The target was the non-heme iron oxygenase ferredoxin subunit from Actinomycetes.

Target sequence: MSLLPAAQLADLVEGEPHAVTVGDTDVVLVKIENEIHCIRDLCSHGQVPLSEGDVDLDDCTIECYLHGSAFDLRTGVPTCLPATEPVSIYPTKVEGETVLVELPEQGDNA

Starting antibody Fv, numbered sequentially along each chain: VH: EVQLQQSGPELEKPGASVKISCKASGYSFTSRIMNWVKQSNGKSLEWIGNIVLRSGRTSYNQKFKGRATLTVDKSSSTAYMQLKSLTSEDSAVYYCARPMRRGVQFAYWGQGTTLTVSS VL: DIQMTQSPASLSASVGETVTITCRASKNIEYYLAWYQQKQGKSPQLLVYNANELLEGVPSRFSGSGSGTQFSLKINSLQPEDFGSYYCQHNEDEILTFGGGTKLEIK

The predicted pose of the binder on its target:
């Protein structure tokens, strides 16, 4: 697991998806209150970017725009059909003004 | 209540360009995708394309590639469709439309913009 | 692109009759199909989404059915306000297409 810089904290707006590529992984960051959620930027059903969907602040979910699948931002688990498979989530950390994301290492990557 | 307000009727000559606007308003979440639909002779519906409002990413029906350009002004919640090199076959009513919040089919439609192309 | 074949192109019926409009997809679209009603001079209005889900406020005399490639909209006991045009439309992928439409006229 590698802790990589993903975004500046000031660039994150409450409830607005922030798409970024970290290493070779496309992710979306969502700030809700004092937590920053990170989920793979790919709907497990429709194969479209989740960053282009809607965030529900009360449910802490992100909804795929294509068919309306939604995913819990804390767990990556689908909260409604048609998706049945989870989407990867990643731990985040804020150091100073930088948001860091913890990603699995791919073989020998540094 | 979501509302889509389109710009008024257009009268153009062949070879010209036109730009139609669609302003979104309401207390509901704004659709992240705006679609554009052409209706010819009060009958046929054709999907022109869509634009993702946040990123500006577009998808187009092959029939309209190269002639239609979809854009968005995020600060005013206004989407635009530009159609160039007009012919009489472009005479139609043009709608903006967007899905419900869950990304299902088009629940919200603009009032339509009539384009007349005549020599 | 997924082709949507809608039939009939036009239909005449009397108030009180039951009518069925069909829509066929050129490939499996599961249940990602909508039905719209358009009255003369108005914008289309969504009636049914996801093949069989009635939008809030749509009368229960309307029903959608089907999955895969074959779909139907049934209107029981036609009322005067039901006359107009009907369209199916899929959203299985990002490239959307409509059926050719059915004009429902009073006999």
């Amino acid at each position: 697991m590698s802790l990589l810089p993903a975004a500046q904290l000031a660039d994150l707006v409450e409830g607005e998806p922030h798409a970024v590529t970290v290493g070779d992984t496309d992710v979306v960051l969502v700030k809700i209150e004092n937590e920053i959620h990170c989920i793979r930027d790919l709907c497990s059903h429709g194969q479209v970017p989740l960053s282009e969907g809607d965030v529900d602040l009360d449910d802490c979910t992100i909804e795929c725009y294509l068919h309306g699948s939604a995913f819990d931002l804390r767990t990556g688990v689908p909260t409604c059909l048609p998706a049945t498979e989870p989407v990867s989530i990643y731990p985040t950390k804020v150091e100073g003004e930088t948001v860091l994301v913890e990603l699995p290492e791919q073989g020998d990557n540094a | 209540e979501v509302q889509l307000q389109q710009s008024g009727p257009e009268l153009e000559k062949p070879g010209a360009s036109v730009k139609i606007s669609c302003k979104a308003s309401g207390y509901s979440f704004t659709s992240r995708i705006m679609n554009w639909v052409k209706q010819s002779n009060g009958k046929s519906l054709e999907w022109i394309g869509n634009i993702v409002l946040r990123s500006g990413r577009t998808s187009y029906n092959q029939k309209f590639k190269g002639r239609a350009t979809l854009t968005v002004d995020k600060s005013s919640s206004t989407a635009y469709m530009q159609l160039k090199s007009l012919t009489s076959e472009d005479s139609a009513v043009y709608y903006c439309a967007r899905p419900m919040r869950r990304g299902v089919q088009f629940a919200y439609w603009g009032q339509g913009t009539t384009l007349t192309v005549s020599s | 692109d997924i082709q949507m074949t809608q039939s009939p192109a036009s239909l005449s019926a009397s108030v009180g009759e039951t009518v069925t409009i069909t829509c066929r997809a050129s490939k499996n679209i599961e249940y990602y199909l909508a039905w719209y009603q358009q009255k003369q001079g108005k914008s289309p209005q969504l009636l049914v989404y996801n093949a069989n889900e009635l939008l809030e406020g749509v009368p229960s005399r309307f029903s959608g059915s089907g999955s895969g490639t074959q779909f139907s909209l049934k209107i029981n006991s036609l009322q005067p306000e039901d006359f107009g045009s009907y369209y199916c439309q899929h959203n299985e992928d990002e490239i959307l297409t409509f059926g050719g439409g059915t004009k429902l006229e009073i006999k």

All structures and binding effects reported here were computed, and none were measured.

The first step was heavy-chain P99I in CDR-H3, where the proline had made no lasting contact with the target. When it came to predicted binding, the design stayed about where it was. Ile99 only grazed target Tyr65, probably too lightly to matter, and heavy-chain Arg57 lost its hydrogen bond to that tyrosine. The starting design remained the current lead.

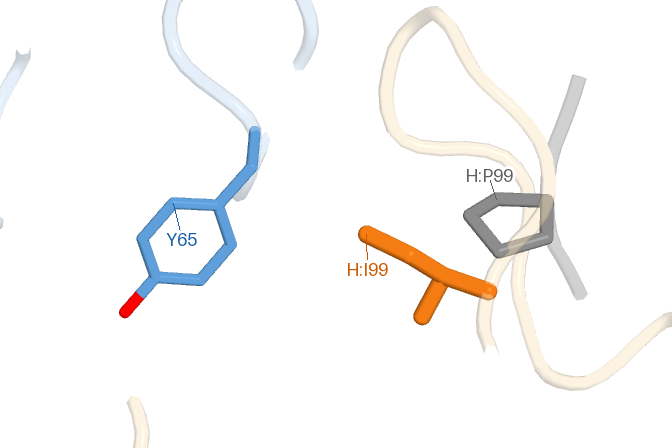
Heavy-chain P99I beside target Tyr65, with the old side chain in gray, the new one in orange and target residues in blue. In every panel, a dashed line is a polar contact in that particular model; the description keeps to bonds found in a majority of the models.

Heavy-chain R57S, in CDR-H2, replaced an arginine that formed a salt bridge with target Glu52 and a hydrogen bond with Tyr65. Once it was made, the modelled interaction was essentially preserved. Ser57 hydrogen-bonded to target Glu52, while heavy-chain Arg102 traded target Glu63 for Asp56 and heavy-chain Val104 settled against target Leu66 and His67. These contacts may have offset the lost bridge. The edit was not kept.

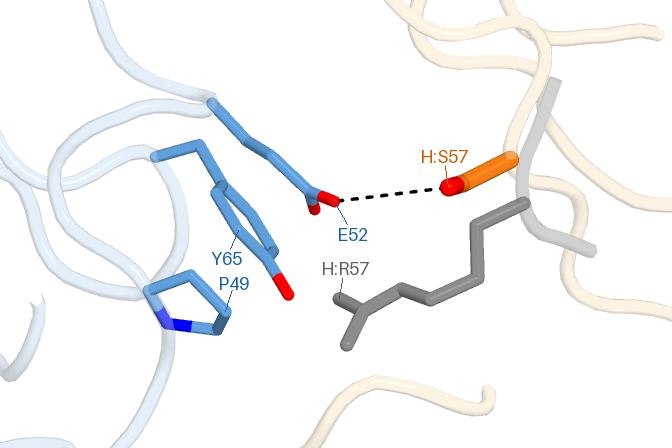
Heavy-chain R57S with target Pro49, Glu52 and Tyr65.

Heavy-chain Arg102, in CDR-H3, lay against target Glu63 and hydrogen-bonded to it through its own backbone. With R102M, predicted binding held steady. The methionine lacked that bond but rested on target Glu63 and Tyr65, suggesting an even exchange of polar for nonpolar contact. The current lead was unchanged.

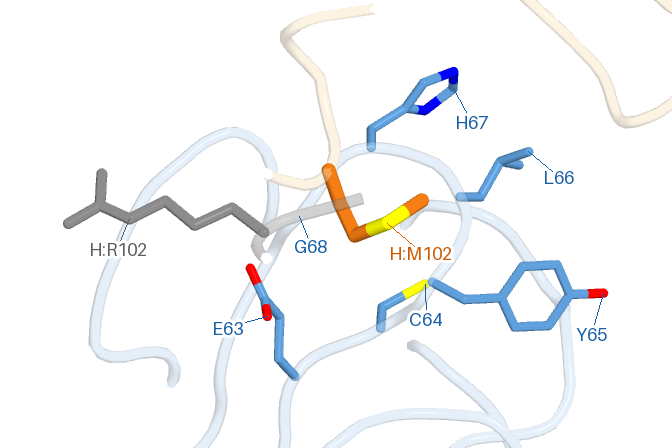
Heavy-chain R102M with the target stretch from Glu63 to Gly68.

The next step, light-chain Y32K in CDR-L1, removed a ring that touched target His45, His67 and Pro82 and hydrogen-bonded to His45. Computed binding stayed much as it was. Lys32 retained only His67, but heavy-chain Arg57 and Val104 gained packing and heavy-chain Arg102 again switched from target Glu63 to Asp56, which may have compensated. The tyrosine stayed in place.

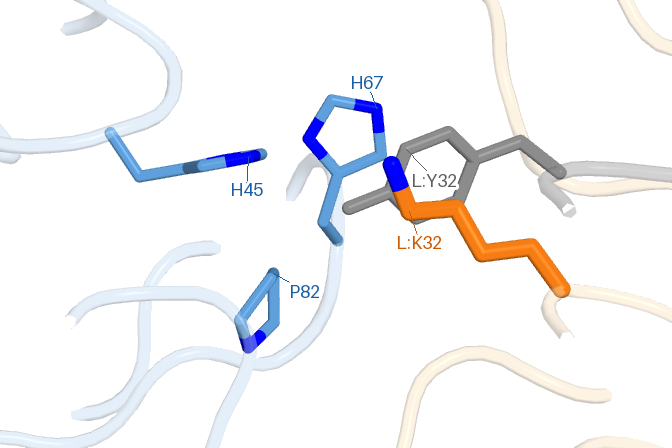
Light-chain Y32K with target His45, His67 and Pro82.

Heavy-chain S28K, at a CDR-H1 position with no stable target contact, was combined with light-chain Y32F at the same tyrosine. Once both were made, the predicted interaction was strengthened, and this design became the current lead. Lys28 formed a salt bridge with target Glu16, and Phe32 kept the ring's packing without the hydroxyl's hydrogen bond. Heavy-chain Val104 also met target Leu66, while heavy-chain Arg57 released Tyr65. The added charge pair was a plausible source of the gain, but neither edit was tested alone.

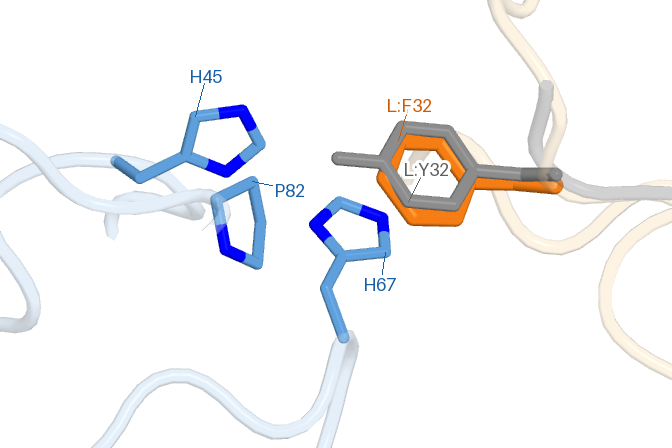
Light-chain Y32F with target His45, His67 and Pro82.

Light-chain L55Y and E92D came next. Leu55, in CDR-L2, had no regular contact with the target, whereas the backbone of Glu92, in CDR-L3, hydrogen-bonded to target His67. With this pair, modelled binding weakened. Tyr55 likewise found no partner, and Asp92 merely brushed His67. Light-chain Phe32 lost both target histidines, and light-chain Asn91 lost its bond to the target Leu66 backbone. This loosening apparently outweighed new hydrogen bonds from CDR-H2, and both edits were dropped.

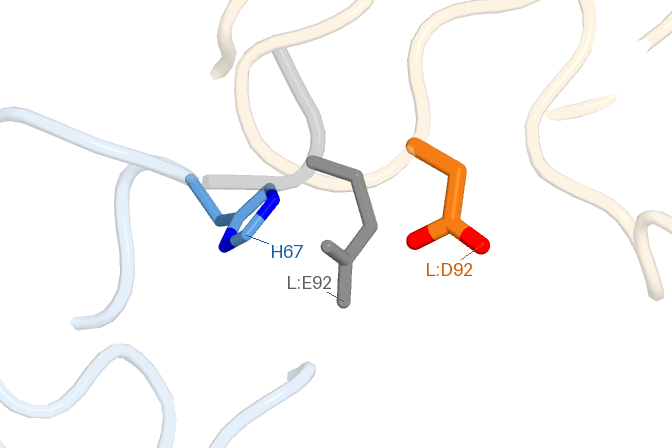
Light-chain E92D with target His67.

The following step joined heavy-chain R57K and R102N with light-chain F32Y. The old residues had respectively bridged to target Glu52, leaned on Glu63, and covered His45, His67 and Pro82. Predicted binding became much worse, and the current lead was retained. No reliable binding pose emerged, so contacts could not explain the result. Each arginine had been replaced singly without evident cost, and the tyrosine belonged to the starting design, leaving either these particular replacements or their combination as possible causes.

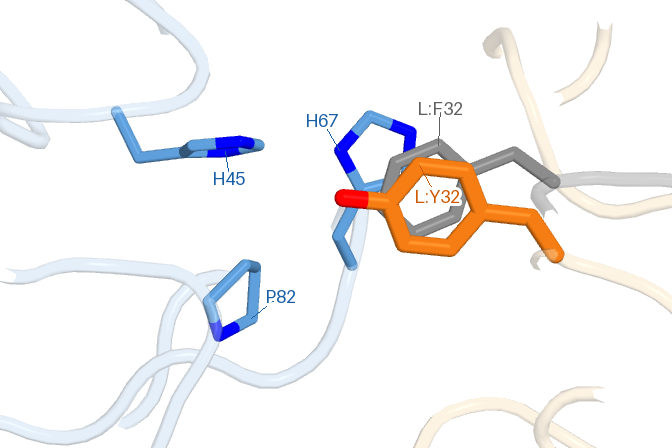
Light-chain F32Y with target His45, His67 and Pro82.

Heavy-chain S55D and R57E were then made together with light-chain Y31I. Ser55 had no persistent target contact, Arg57 paired with target Glu52, and Tyr31 skimmed target Pro82. The computed interaction was severely undermined, and the edits were discarded. Again the antibody could not be placed with confidence. Putting carboxylates near target Glu52 probably introduced repulsion, which would fit the earlier tolerance of neutral Ser57, although a contribution from Y31I could not be excluded.

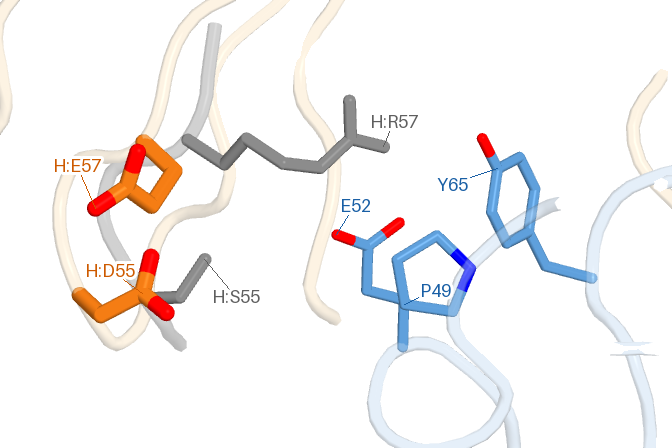
Heavy-chain R57E and S55D, laid onto the earlier design's pose, with target Pro49, Glu52 and Tyr65.

Heavy-chain Val52, in CDR-H2, sat against target Glu52. With V52F, predicted binding improved, and the variant became the current lead. The phenylalanine kept that contact and extended to target Tyr65, while heavy-chain Ser55 gained a hydrogen bond to target Glu52. A broad ring seemed to fill the space between these target side chains better than valine had.

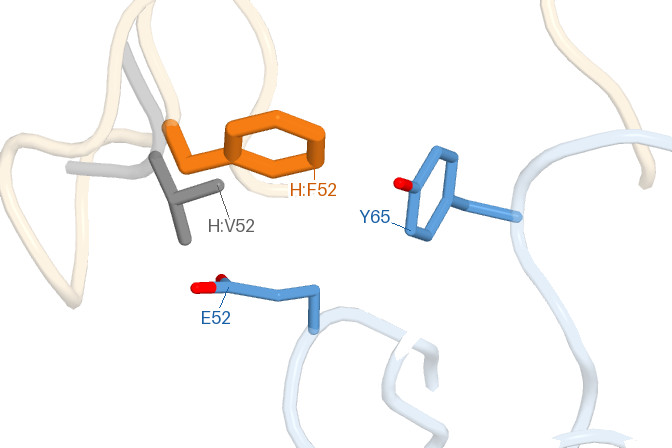
Heavy-chain V52F with target Glu52 and Tyr65.

Light-chain N91A, in CDR-L3, removed an asparagine that hydrogen-bonded to the backbone of target Leu66 and, through its own backbone, to His67. Modelled binding got better, and the edit was carried forward. Ala91 made only faint contact with those residues, and the light chain lost its packing on target Val48 and Pro82. However, heavy-chain Arg54 and Arg101 gained salt bridges to target Asp54 and Glu63, respectively, and heavy-chain Arg102 formed a backbone-to-backbone hydrogen bond with target Gly68. The smaller side chain may have let the heavy chain seat more favorably.

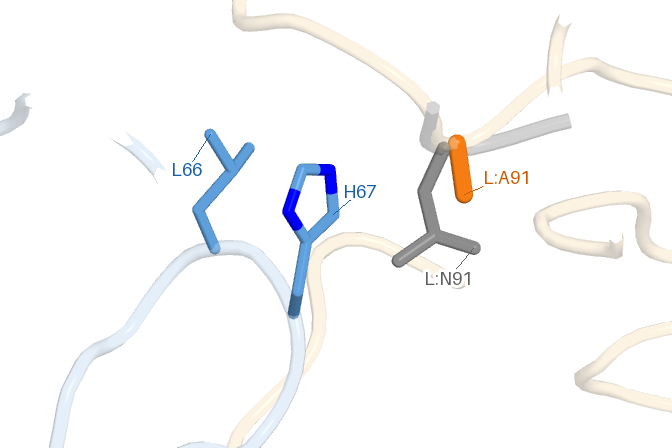
Light-chain N91A with target Leu66 and His67.

Light-chain Glu30, in CDR-L1, lightly touched target His45. Once E30D was made, the predicted interaction remained comparable to that of the current lead. The shorter aspartate had no sustained contact, and heavy-chain Arg57 lost its bridge to target Glu52. Neither contact appeared essential, and the edit was set aside.

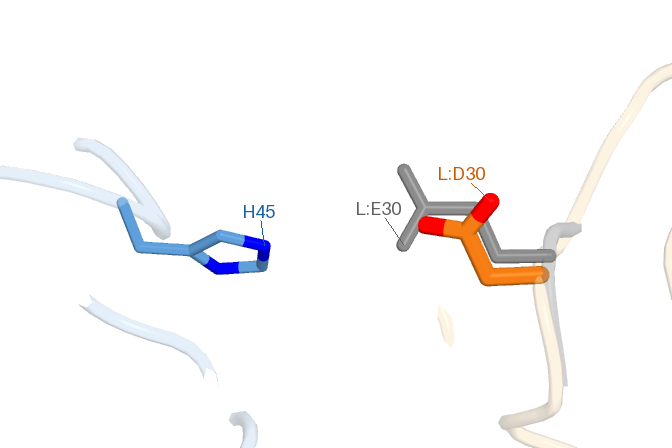
Light-chain E30D with target His45.

Heavy-chain M100R altered a CDR-H3 residue that made no consistent target contact. With this edit, computed binding held level. Arg100 did not engage the target either, so its charge presumably had little to offer, and heavy-chain Arg54 lost its bridge to target Asp54. The methionine was retained.

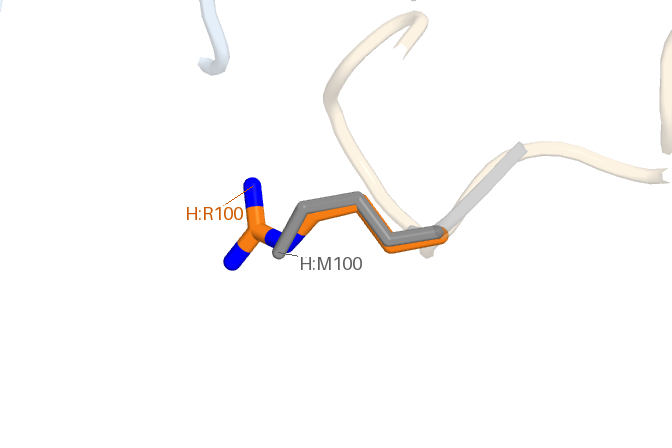
Heavy-chain M100R, with no target residue near enough to be drawn.

Heavy-chain L53T and V104I were next combined with light-chain E94D. Leu53 had no steady partner, Val104 rested on target Leu66, and Glu94 both touched and hydrogen-bonded to target Tyr65. Predicted binding got better, and all three edits entered the current lead. Thr53 still made no lasting contact, and Asp94 preserved the glutamate's interactions. Ile104 packed against target Tyr65 as well as Leu66 and formed a backbone-to-backbone hydrogen bond with the latter.

Elsewhere, heavy-chain Arg32 took over the bridge to target Glu63 from Arg101, and the backbones of heavy-chain Arg102 and light-chain Ala91 bonded to target Glu63 and His67, respectively. Heavy-chain Ile33 lost target Tyr65, and heavy-chain Arg54 its bridge to target Asp54. A closer fit around the target's Tyr65 loop was a likely explanation, though no single edit could be credited.

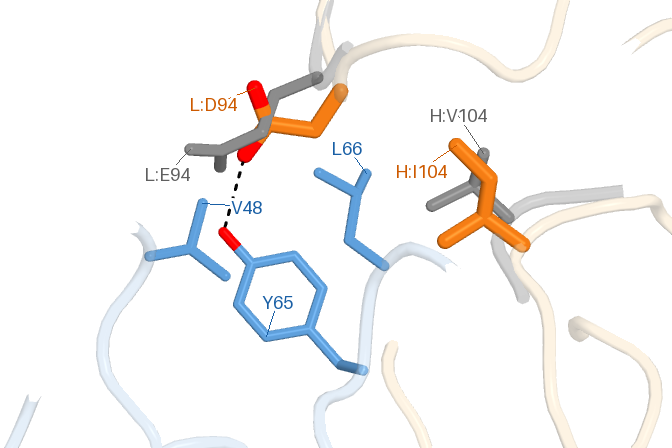
Light-chain E94D and heavy-chain V104I with target Val48, Tyr65 and Leu66.

Heavy-chain F52L replaced the ring lying against target Glu52 and Tyr65. Once it was made, the modelled interaction was undermined, and the phenylalanine was kept. Leucine reached the same residues and heavy-chain Ile33 regained Tyr65, but heavy-chain Arg32 and Arg57 lost their bridges to target Glu63 and Glu52. Together with the earlier valine comparison, this suggested that the site favored a flat aromatic surface over a branched aliphatic one.

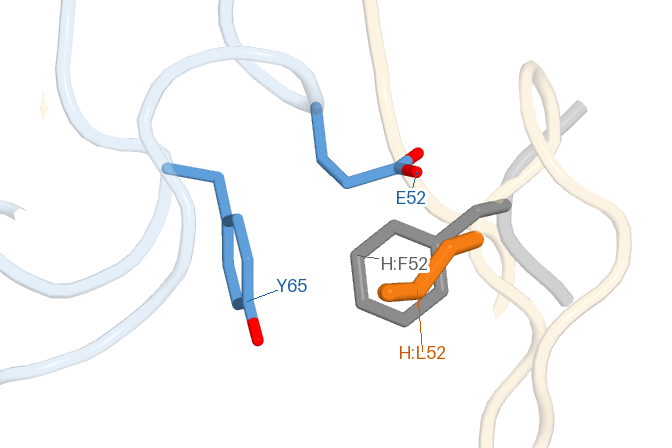
Heavy-chain F52L with target Glu52 and Tyr65.

Heavy-chain Arg101, in CDR-H3, by then only skirted target Asp56 and Glu63. With R101F, predicted binding weakened, so the edit was rejected. Phe101 grazed Glu63 alone, and the backbone hydrogen bonds from heavy-chain Arg102 and Ile104 disappeared. The arginine may have complemented this acidic patch at a distance while helping to hold its loop in position.

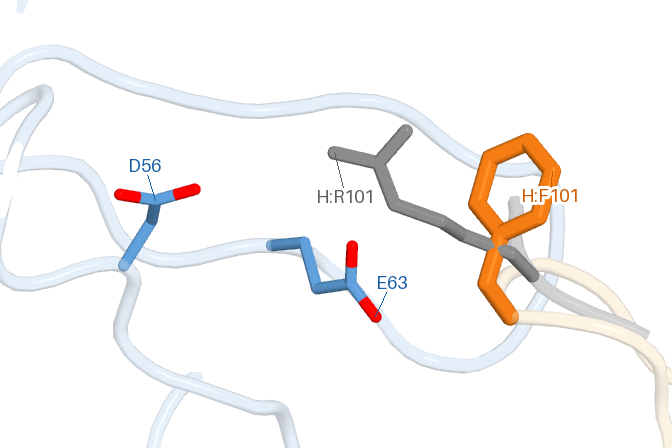
Heavy-chain R101F with target Asp56 and Glu63.

Light-chain F32L replaced the ring that covered target His45 and His67. Computed binding got worse, and the current lead stood. Leu32 touched only His67, suggesting that it could not span the histidines as the ring did. Lysine had also lost His45 without an evident penalty, but in an earlier design and with potentially compensating heavy-chain contacts that were not gained here.

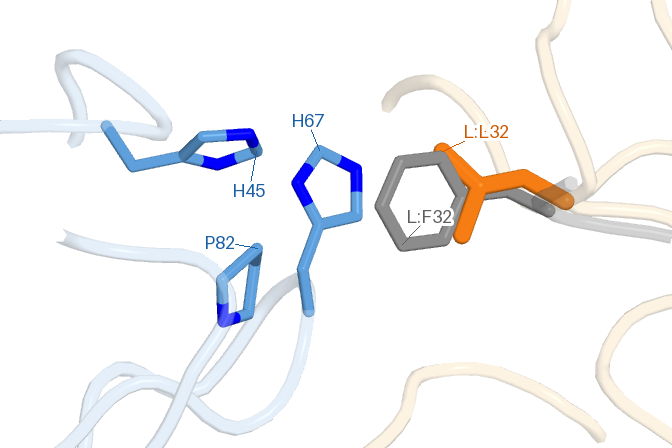
Light-chain F32L with target His45, His67 and Pro82.

The best design overall carried heavy-chain S28K, V52F, L53T and V104I and light-chain Y32F, N91A and E94D. It was predicted to bind far better than the starting antibody, with a confidently modelled interface.

Its sequence was: VH: EVQLQQSGPELEKPGASVKISCKASGYKFTSRIMNWVKQSNGKSLEWIGNIFTRSGRTSYNQKFKGRATLTVDKSSSTAYMQLKSLTSEDSAVYYCARPMRRGIQFAYWGQGTTLTVSS VL: DIQMTQSPASLSASVGETVTITCRASKNIEYFLAWYQQKQGKSPQLLVYNANELLEGVPSRFSGSGSGTQFSLKINSLQPEDFGSYYCQHAEDDILTFGGGTKLEIK

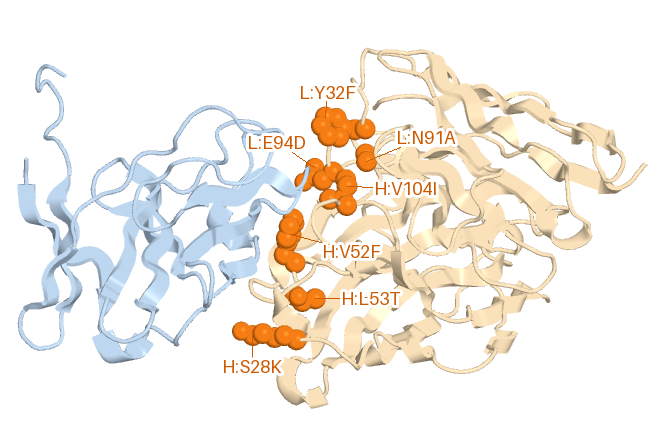
The complete final complex, with the target in pale blue, the antibody in pale orange and the side chains that differ from the start as orange spheres.

Taken together, the predictions favored a binder that met the target's acidic residues with positive charge. Heavy-chain Lys28 paired with target Glu16, heavy-chain Arg32 with target Asp54 and Glu63, and heavy-chain Arg57 with target Glu52, although serine had also served at position 57. Heavy-chain Arg54 anchored the target backbone at Ser51 and Gly53, and arginine was preferred to phenylalanine at heavy-chain position 101.

Around target Tyr65, Leu66 and His67, the predictions favored close packing and backbone hydrogen bonds. This meant aromatic rings at heavy-chain position 52 and light-chain position 32, a small residue at light-chain position 91 and, in the best combination, isoleucine at heavy-chain position 104, glutamate at light-chain position 92 and a carboxylate at light-chain position 94. They argued against replacing either ring with leucine and, less conclusively, against placing acids near target Glu52 or disturbing the light chain's hold on target His67.